Binder variants against a predicted metal-binding protein from Bacillota

The target is a predicted metal-binding protein from Bacillota: MKRIAILTCLKSASSVCTGAGCFKAVNQRRGTFEQYREEEIQIEAFFQCNGCHSKLEEDKGMEEKLQRIIDIKPDAVHVGICTMNKDGKRCETIEKIINLLEESHIKCISGTH

The starting minibinder is: GVGEMLEALEKVVNRYRDVETREQLDALIDGFIRKLEASLREAGVSVERRELALDYVDHLLEAYFESFKNGEPTLDYIIWDMKDVVRDAYRQ

Predicted starting complex, target first:
């Protein structure tokens, strides 16, 4: 059994994104979740950044959120396609979050694809 | 209607493999967005909801193109995911 978390973009989540696409991909073992088609999985968390306007280092809410993910110790954090900018570059805030999670030995997988 | 837009979506995404320039990408996506806007308007979707849906669809189509060119995901996967996104644009 693999325990996973999903990280998405707050901009999308605060607008029209319901997360349904991510859960559909998990349930059907499609995209980057194809690796789990012979396994049971458990979704431990579904979370977002706190927005692009806050400094990550000074955001106590984000710090608490990340520590909770680290304490869960998921086998992987899947990072949604919605975190990519129109230029094809990942949002800077999400990139910093990924780096912090990987420094704590948590594998981050780009995209729910 | 919705069915015609889902067919148009498949055609747009399948052309990703042939896109070589930024101008080609912009024309391909803009063409689809204009058709989708007109279809949503005819379906009675409000201006505000159309603008939100179109911005989201545009964002994902561009992000998926970049991911496809970087080697993943497959075009079949993009179509599969984006069909639900387009369907949801019609729902209130």

All structures and changes in binding described here are computed, not measured.

The first round changes the binder's Glu62, which lies in helix 3 against the target's Lys86, to His. Predicted affinity worsens, and the starting design remains the template. The variant cannot be placed on the target with confidence, so there are no contacts to explain the loss.

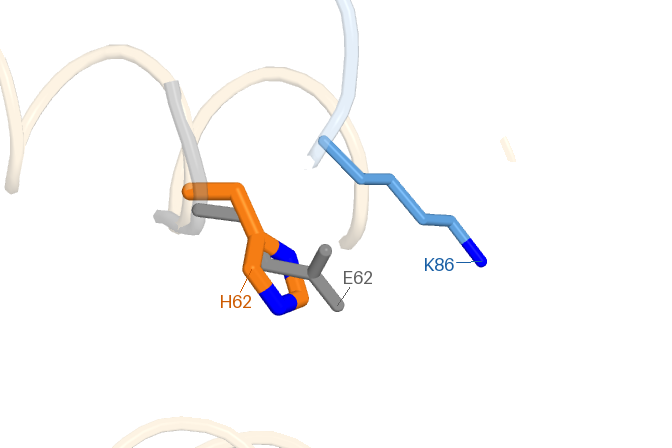
Glu62 to His beside the target's Lys86, with the old side chain in gray, the new one in orange and the target residue in blue. Each close-up shows one of several predicted models, with close polar atoms joined by dashes; some don't hold up in repeat predictions, and the text doesn't count them.

Next comes Pro73 to Val, in the binder loop before helix 4, where the proline rests on the target's His113. This substitution improves predicted binding and enters the template. The valine only grazes the target's Gly111, but elsewhere the binder's Asp81 gains a hydrogen bond to His113 and its Leu52 meets the target's Val16, while its Leu60, Tyr77 and Asp84 lose some packing. Removing the rigid proline probably lets the interface settle differently.

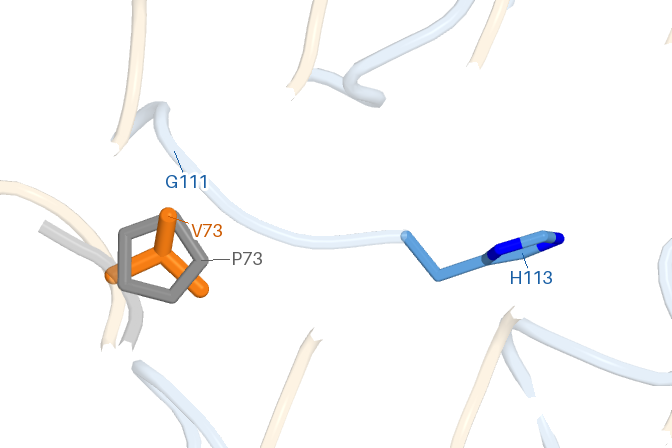
Pro73 to Val, with the target's Gly111 and His113.

In helix 4, the binder's Asp81 now both touches and hydrogen-bonds to the target's His113. When Asp81 to Ala is introduced, the modelled complex is far weaker. No reliable pose emerges, so it is only an inference that the carboxylate is what the variant misses.

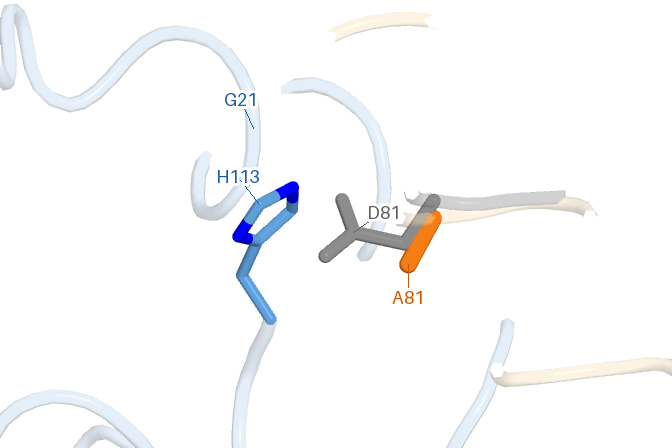
Asp81 to Ala, with the target's Gly21 and His113.

The fourth round tries Glu62 to His on the Val73 template, where the glutamate still lies against the target's Lys86. It is predicted to be strongly beneficial and is carried forward. The histidine keeps that contact, the binder's Leu60 returns to the target's Cys82, and the binder's Tyr77 regains the target's His113, now with a hydrogen bond. The same substitution was unfavorable with Pro73, so its value depends on the loop, perhaps through how the binder seats as a whole.

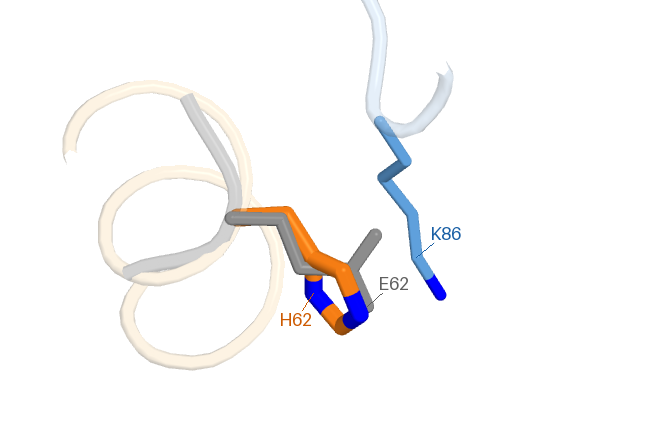
Glu62 to His, with the target's Lys86.

Asp81 to Asn then removes the charge, but hardly changes the shape, of the binder side chain hydrogen-bonded to the target's His113. Computed affinity falls sharply. The amide keeps that bond, yet the binder's His59 and Ser67 lose hydrogen bonds to the target backbone at Cys82 and Gly111, respectively. A hydrogen bond at position 81 seems insufficient, and the negative charge may matter near the target's His113 and Lys24.

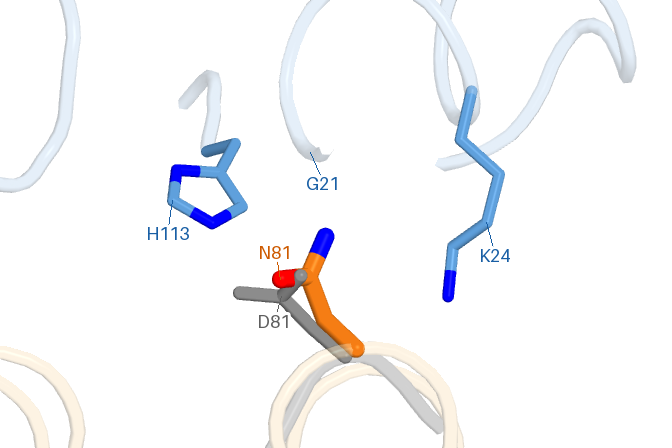
Asp81 to Asn, with the target's Gly21, Lys24 and His113.

Back in helix 3, Glu66 to Tyr replaces a binder residue that touches the target's Gly88. The variant improves modelled binding and becomes the template. The ring covers the target's Asp87 as well as Gly88, and the binder's Arg22, in helix 2, forms a salt bridge with Asp87. Broader packing and the removal of an acid near Asp87 could both contribute.

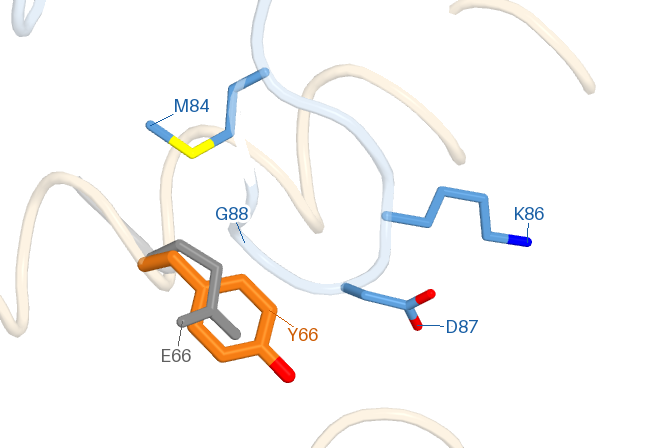
Glu66 to Tyr, with the target's Met84, Lys86, Asp87 and Gly88.

The binder's Trp80, in helix 4, spreads across the target's Lys24, Ala25 and Arg30. With Trp80 to Met, the predicted complex is much weaker. Methionine retains only Arg30, which suggests that a slim, flexible hydrophobic chain cannot stand in for the broad face of an indole.

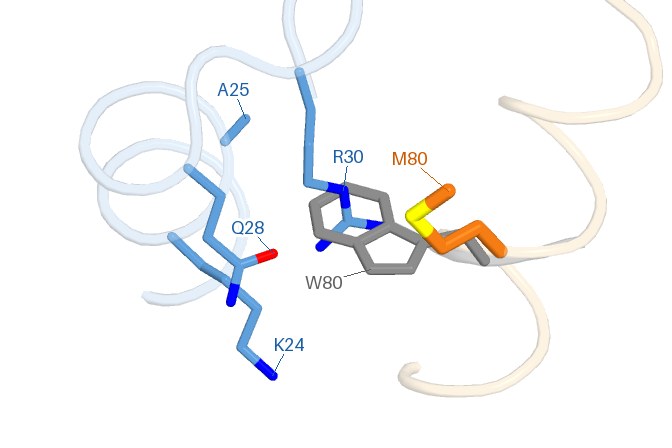
Trp80 to Met, with the target's Lys24, Ala25, Gln28 and Arg30.

Trp80 to Asp puts an acid where the indole meets that same basic patch. The models rate it highly detrimental to binding. The aspartate makes a salt bridge with the target's Arg30 but leaves Lys24 and Ala25 uncovered, and the binder's Arg22 ends up near the like charge of the target's Lys86. An ion pair apparently does not repay the lost packing.

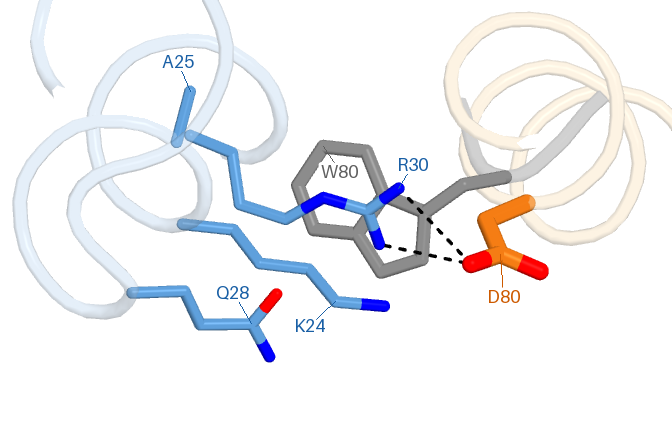
Trp80 to Asp, with the target's Lys24, Ala25, Gln28 and Arg30.

The ninth round is Asp81 to Leu. In the current template, this binder aspartate touches the target's His113 without the earlier hydrogen bond. Predicted affinity declines. Leucine reaches the target's Gly21 as well as His113, and new contacts appear elsewhere, but the binder's Ser67 and Glu72 let go of the target's Gly111. The extra packing may only partly make up for the missing charge.

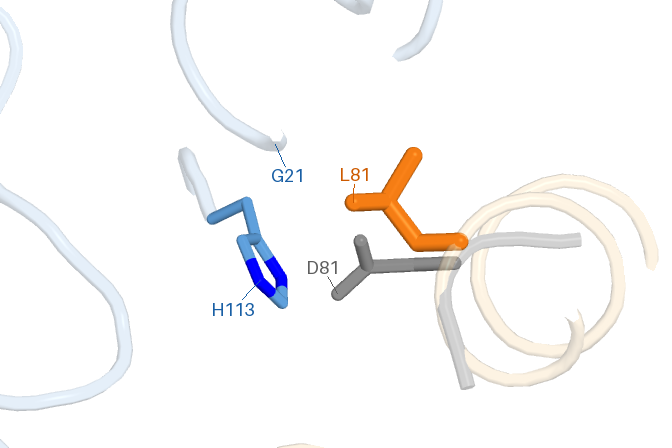
Asp81 to Leu, with the target's Gly21 and His113.

Trp80 to Gln offers a neutral polar side chain in place of the ring lying over the target's Lys24, Ala25 and Arg30. It greatly reduces computed binding. Glutamine touches and hydrogen-bonds to Arg30 alone. Hydrophobic, acidic and polar replacements have all given up Lys24 and Ala25, so the size and flatness of tryptophan are probably what count.

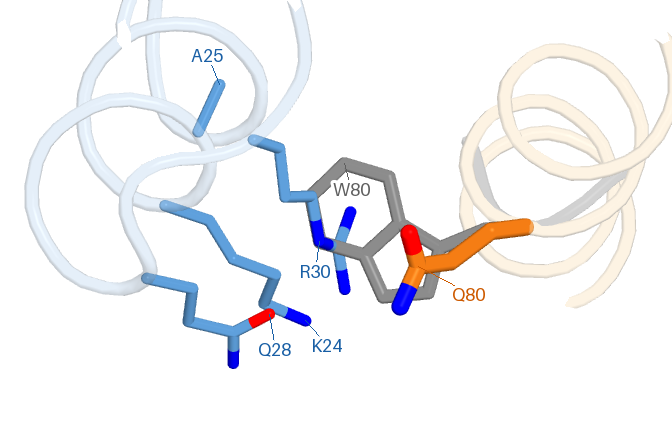
Trp80 to Gln, with the target's Lys24, Ala25, Gln28 and Arg30.

The binder's Tyr66 rests on the target's Asp87 and Gly88. When Tyr66 to His is introduced, the modelled complex is about as tight as before, and the template keeps tyrosine. Histidine covers the same residues and adds hydrogen bonds to the target backbone at Lys86 and Gly88. Either ring seems to serve, with the new bonds perhaps just offsetting the cost of displacing water.

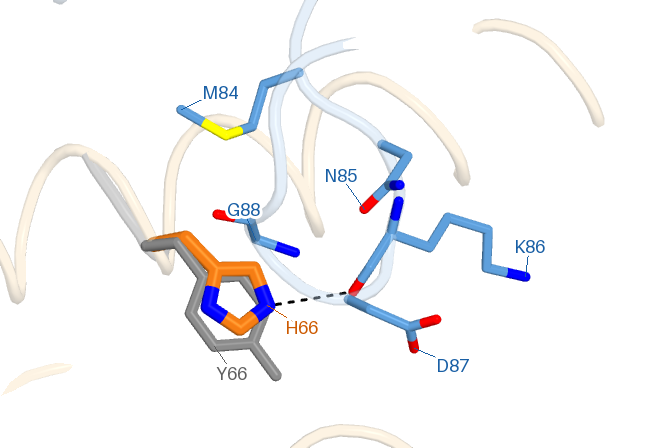
Tyr66 to His, with the target's loop from Met84 to Gly88.

Val73 to Tyr enlarges the binder loop residue that by now sits against the target's Thr112. It is expected to be detrimental to binding. Tyrosine reaches the target's Ile81 and Gly111 and hydrogen-bonds to the Thr112 backbone, but the binder's His59, Ser67 and Tyr77 all give up contacts. The bulky ring may win its place at the expense of the surrounding fit.

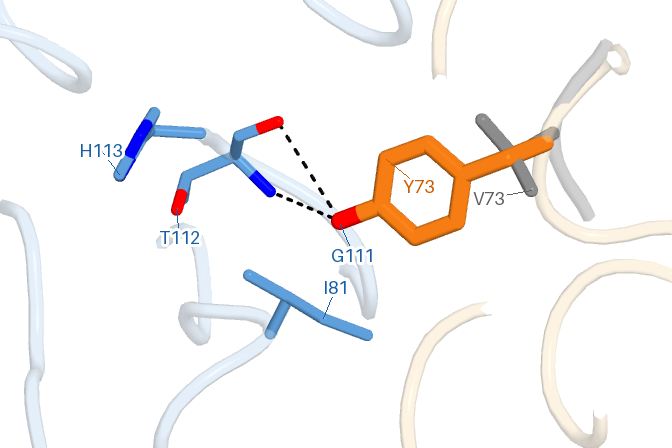
Val73 to Tyr, with the target's Ile81, Gly111, Thr112 and His113.

The next round takes Tyr77 to His in binder helix 4. The tyrosine spans the target's Arg30, Gly31, Thr112 and His113, and hydrogen-bonds to the last of these. Affinity is predicted to drop. Histidine holds Arg30 and Gly31 and bonds to the His113 backbone, but no longer packs against Thr112 or His113. It is probably too short to bridge both target segments as well.

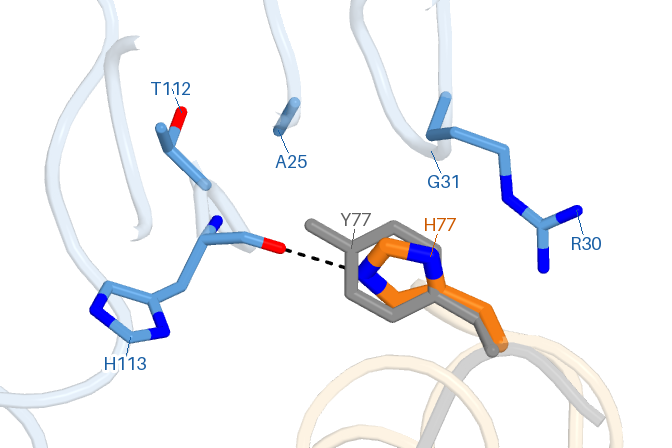
Tyr77 to His, with the target's Ala25, Arg30, Gly31, Thr112 and His113.

Ala63 to Val adds bulk where binder helix 3 meets the target's Ile81 and Met84. This variant reduces predicted binding. Valine touches the same residues, but the binder's His59 trades the target's Cys82 for Lys86, and the binder's Ser67 loses its hydrogen bond. A branched side chain plausibly keeps the helix from sitting as closely.

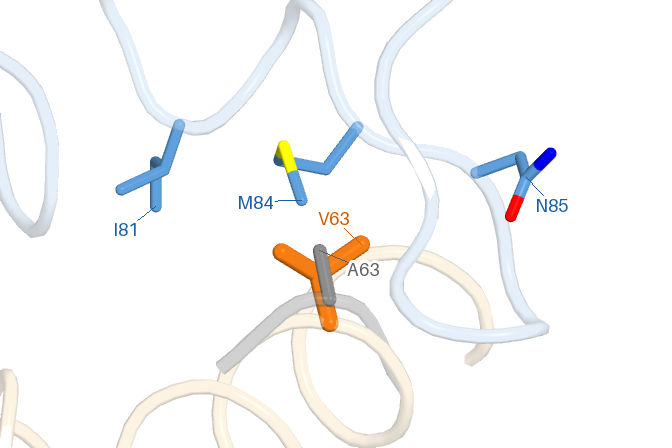
Ala63 to Val, with the target's Ile81, Met84 and Asn85.

The binder's neighboring Tyr64 also leans on the target's Ile81. With Tyr64 to Phe, the computed strength of the complex is essentially no different, and tyrosine stays. Phenylalanine makes the same contact, so the ring appears to do the work, with little help from the hydroxyl.

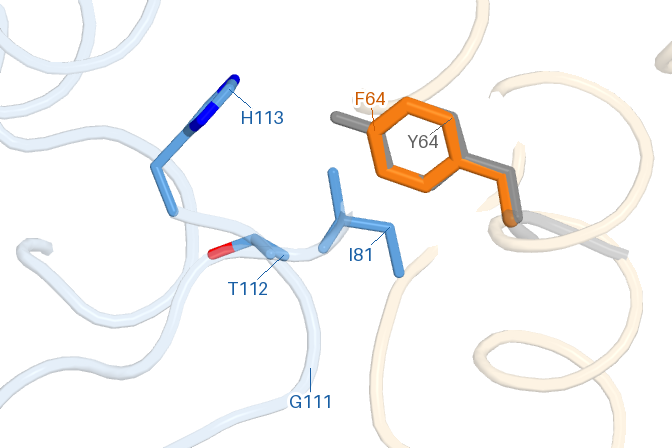
Tyr64 to Phe, with the target's Ile81, Gly111, Thr112 and His113.

Lys11 to Glu reverses a charge in binder helix 1, where the lysine has no lasting contact with the target. It is predicted to be neutral for binding and is not kept. Glutamate does not engage the target either, and the position is presumably too distant for its charge to matter.

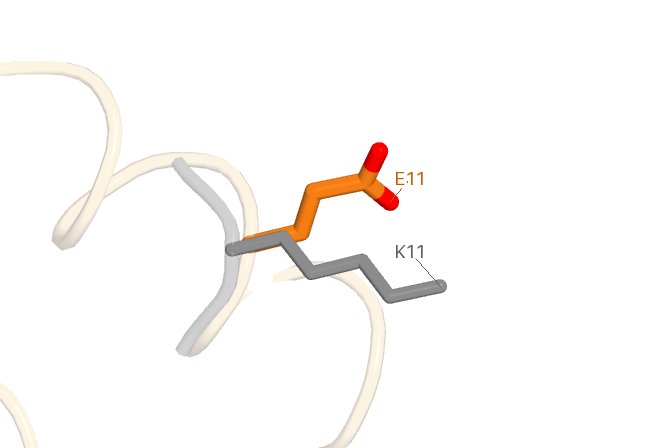
Lys11 to Glu, with no target residue near enough to draw.

Then comes His59 to Gln in binder helix 3. The histidine lies against the target's Cys82 and Asn85 and hydrogen-bonds to the backbone of its Met84. Modelled affinity is about maintained, and the template is unchanged. Glutamine loses the packing but bonds to the backbone at both Cys82 and Met84, which looks like a roughly even exchange.

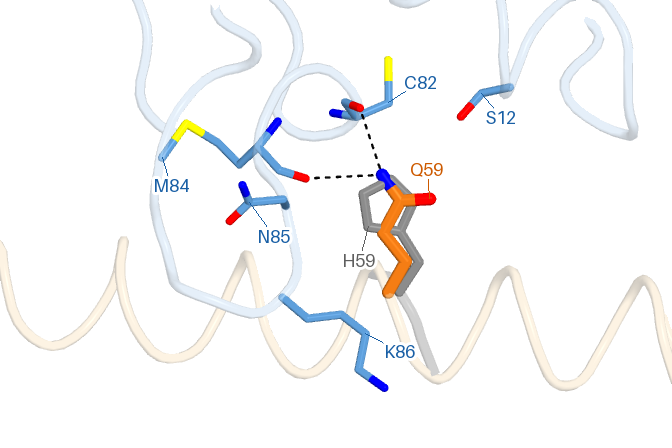
His59 to Gln, with the target's Ser12, Cys82, Met84, Asn85 and Lys86.

Ser67 to Glu replaces the small helix 3 residue that hydrogen-bonds to the backbone of the target's Gly111. The substitution lowers predicted binding. Glutamate lies against the target's Ile81 and Gly111 without that bond, and the binder's Val73 and Tyr77 both lose the target's Thr112. A longer, charged side chain probably fits poorly where a hydroxyl meets the backbone.

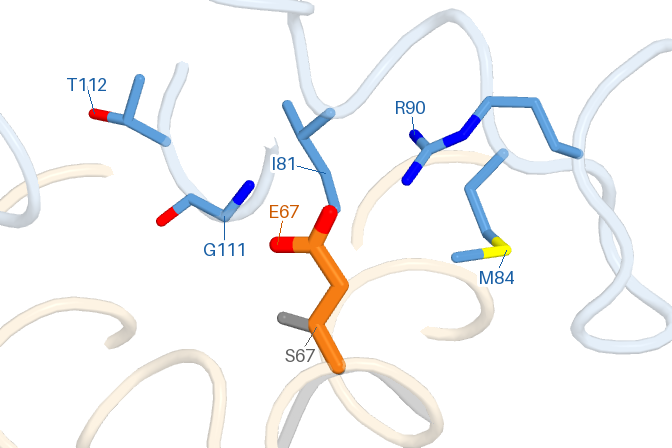
Ser67 to Glu, with the target's Ile81, Met84, Arg90, Gly111 and Thr112.

The best-ranked design carries Pro73 to Val, Glu62 to His and Glu66 to Tyr, and is predicted to bind far better than the start, with a confidently modelled interface: GVGEMLEALEKVVNRYRDVETREQLDALIDGFIRKLEASLREAGVSVERRELALDYVDHLLHAYFYSFKNGEVTLDYIIWDMKDVVRDAYRQ

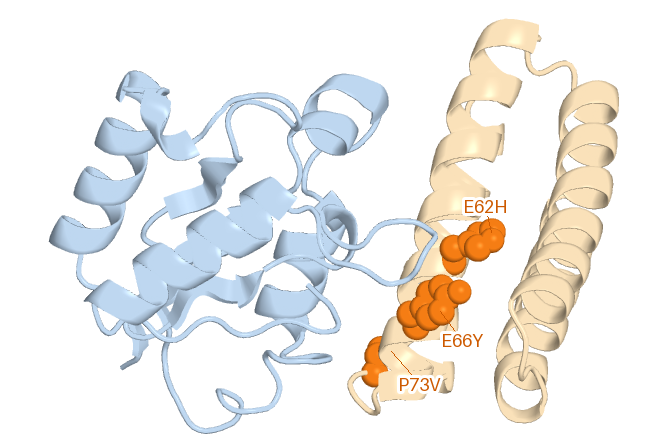
The final complex, with the target in pale blue, the binder in pale orange and the side chains that differ from the start as orange spheres.

The predictions favor a binder that meets this target mainly through helices 3 and 4 and the loop between them. On helix 4 they favor large aromatics, with Trp80 over the target's Lys24, Ala25 and Arg30, and Tyr77 bridging from Arg30 to the target's terminal His113. They also favor aspartate at binder position 81, where every uncharged replacement tried ranks lower.

On binder helix 3, the models prefer small side chains at 63 and 67, and accept Tyr or Phe at 64 against the target's Ile81. Facing the target's loop from Met84 to Gly88, they favor a backbone hydrogen-bonding residue, His or Gln, at 59 and a ring, Tyr or His, at 66. Histidine at 62 is favored with valine at 73 but not with proline, and valine ranks above both proline and tyrosine in that loop.

By these predictions, the things to avoid in the binder are shrinking Trp80 or Tyr77, neutralizing Asp81, and adding bulk at Ala63, Ser67 or Val73. Many lower-ranked variants lose the hydrogen bond from Ser67 to the target's Gly111, even when the new side chain gains contacts, so each substitution is best judged by its modelled effect on the whole interface.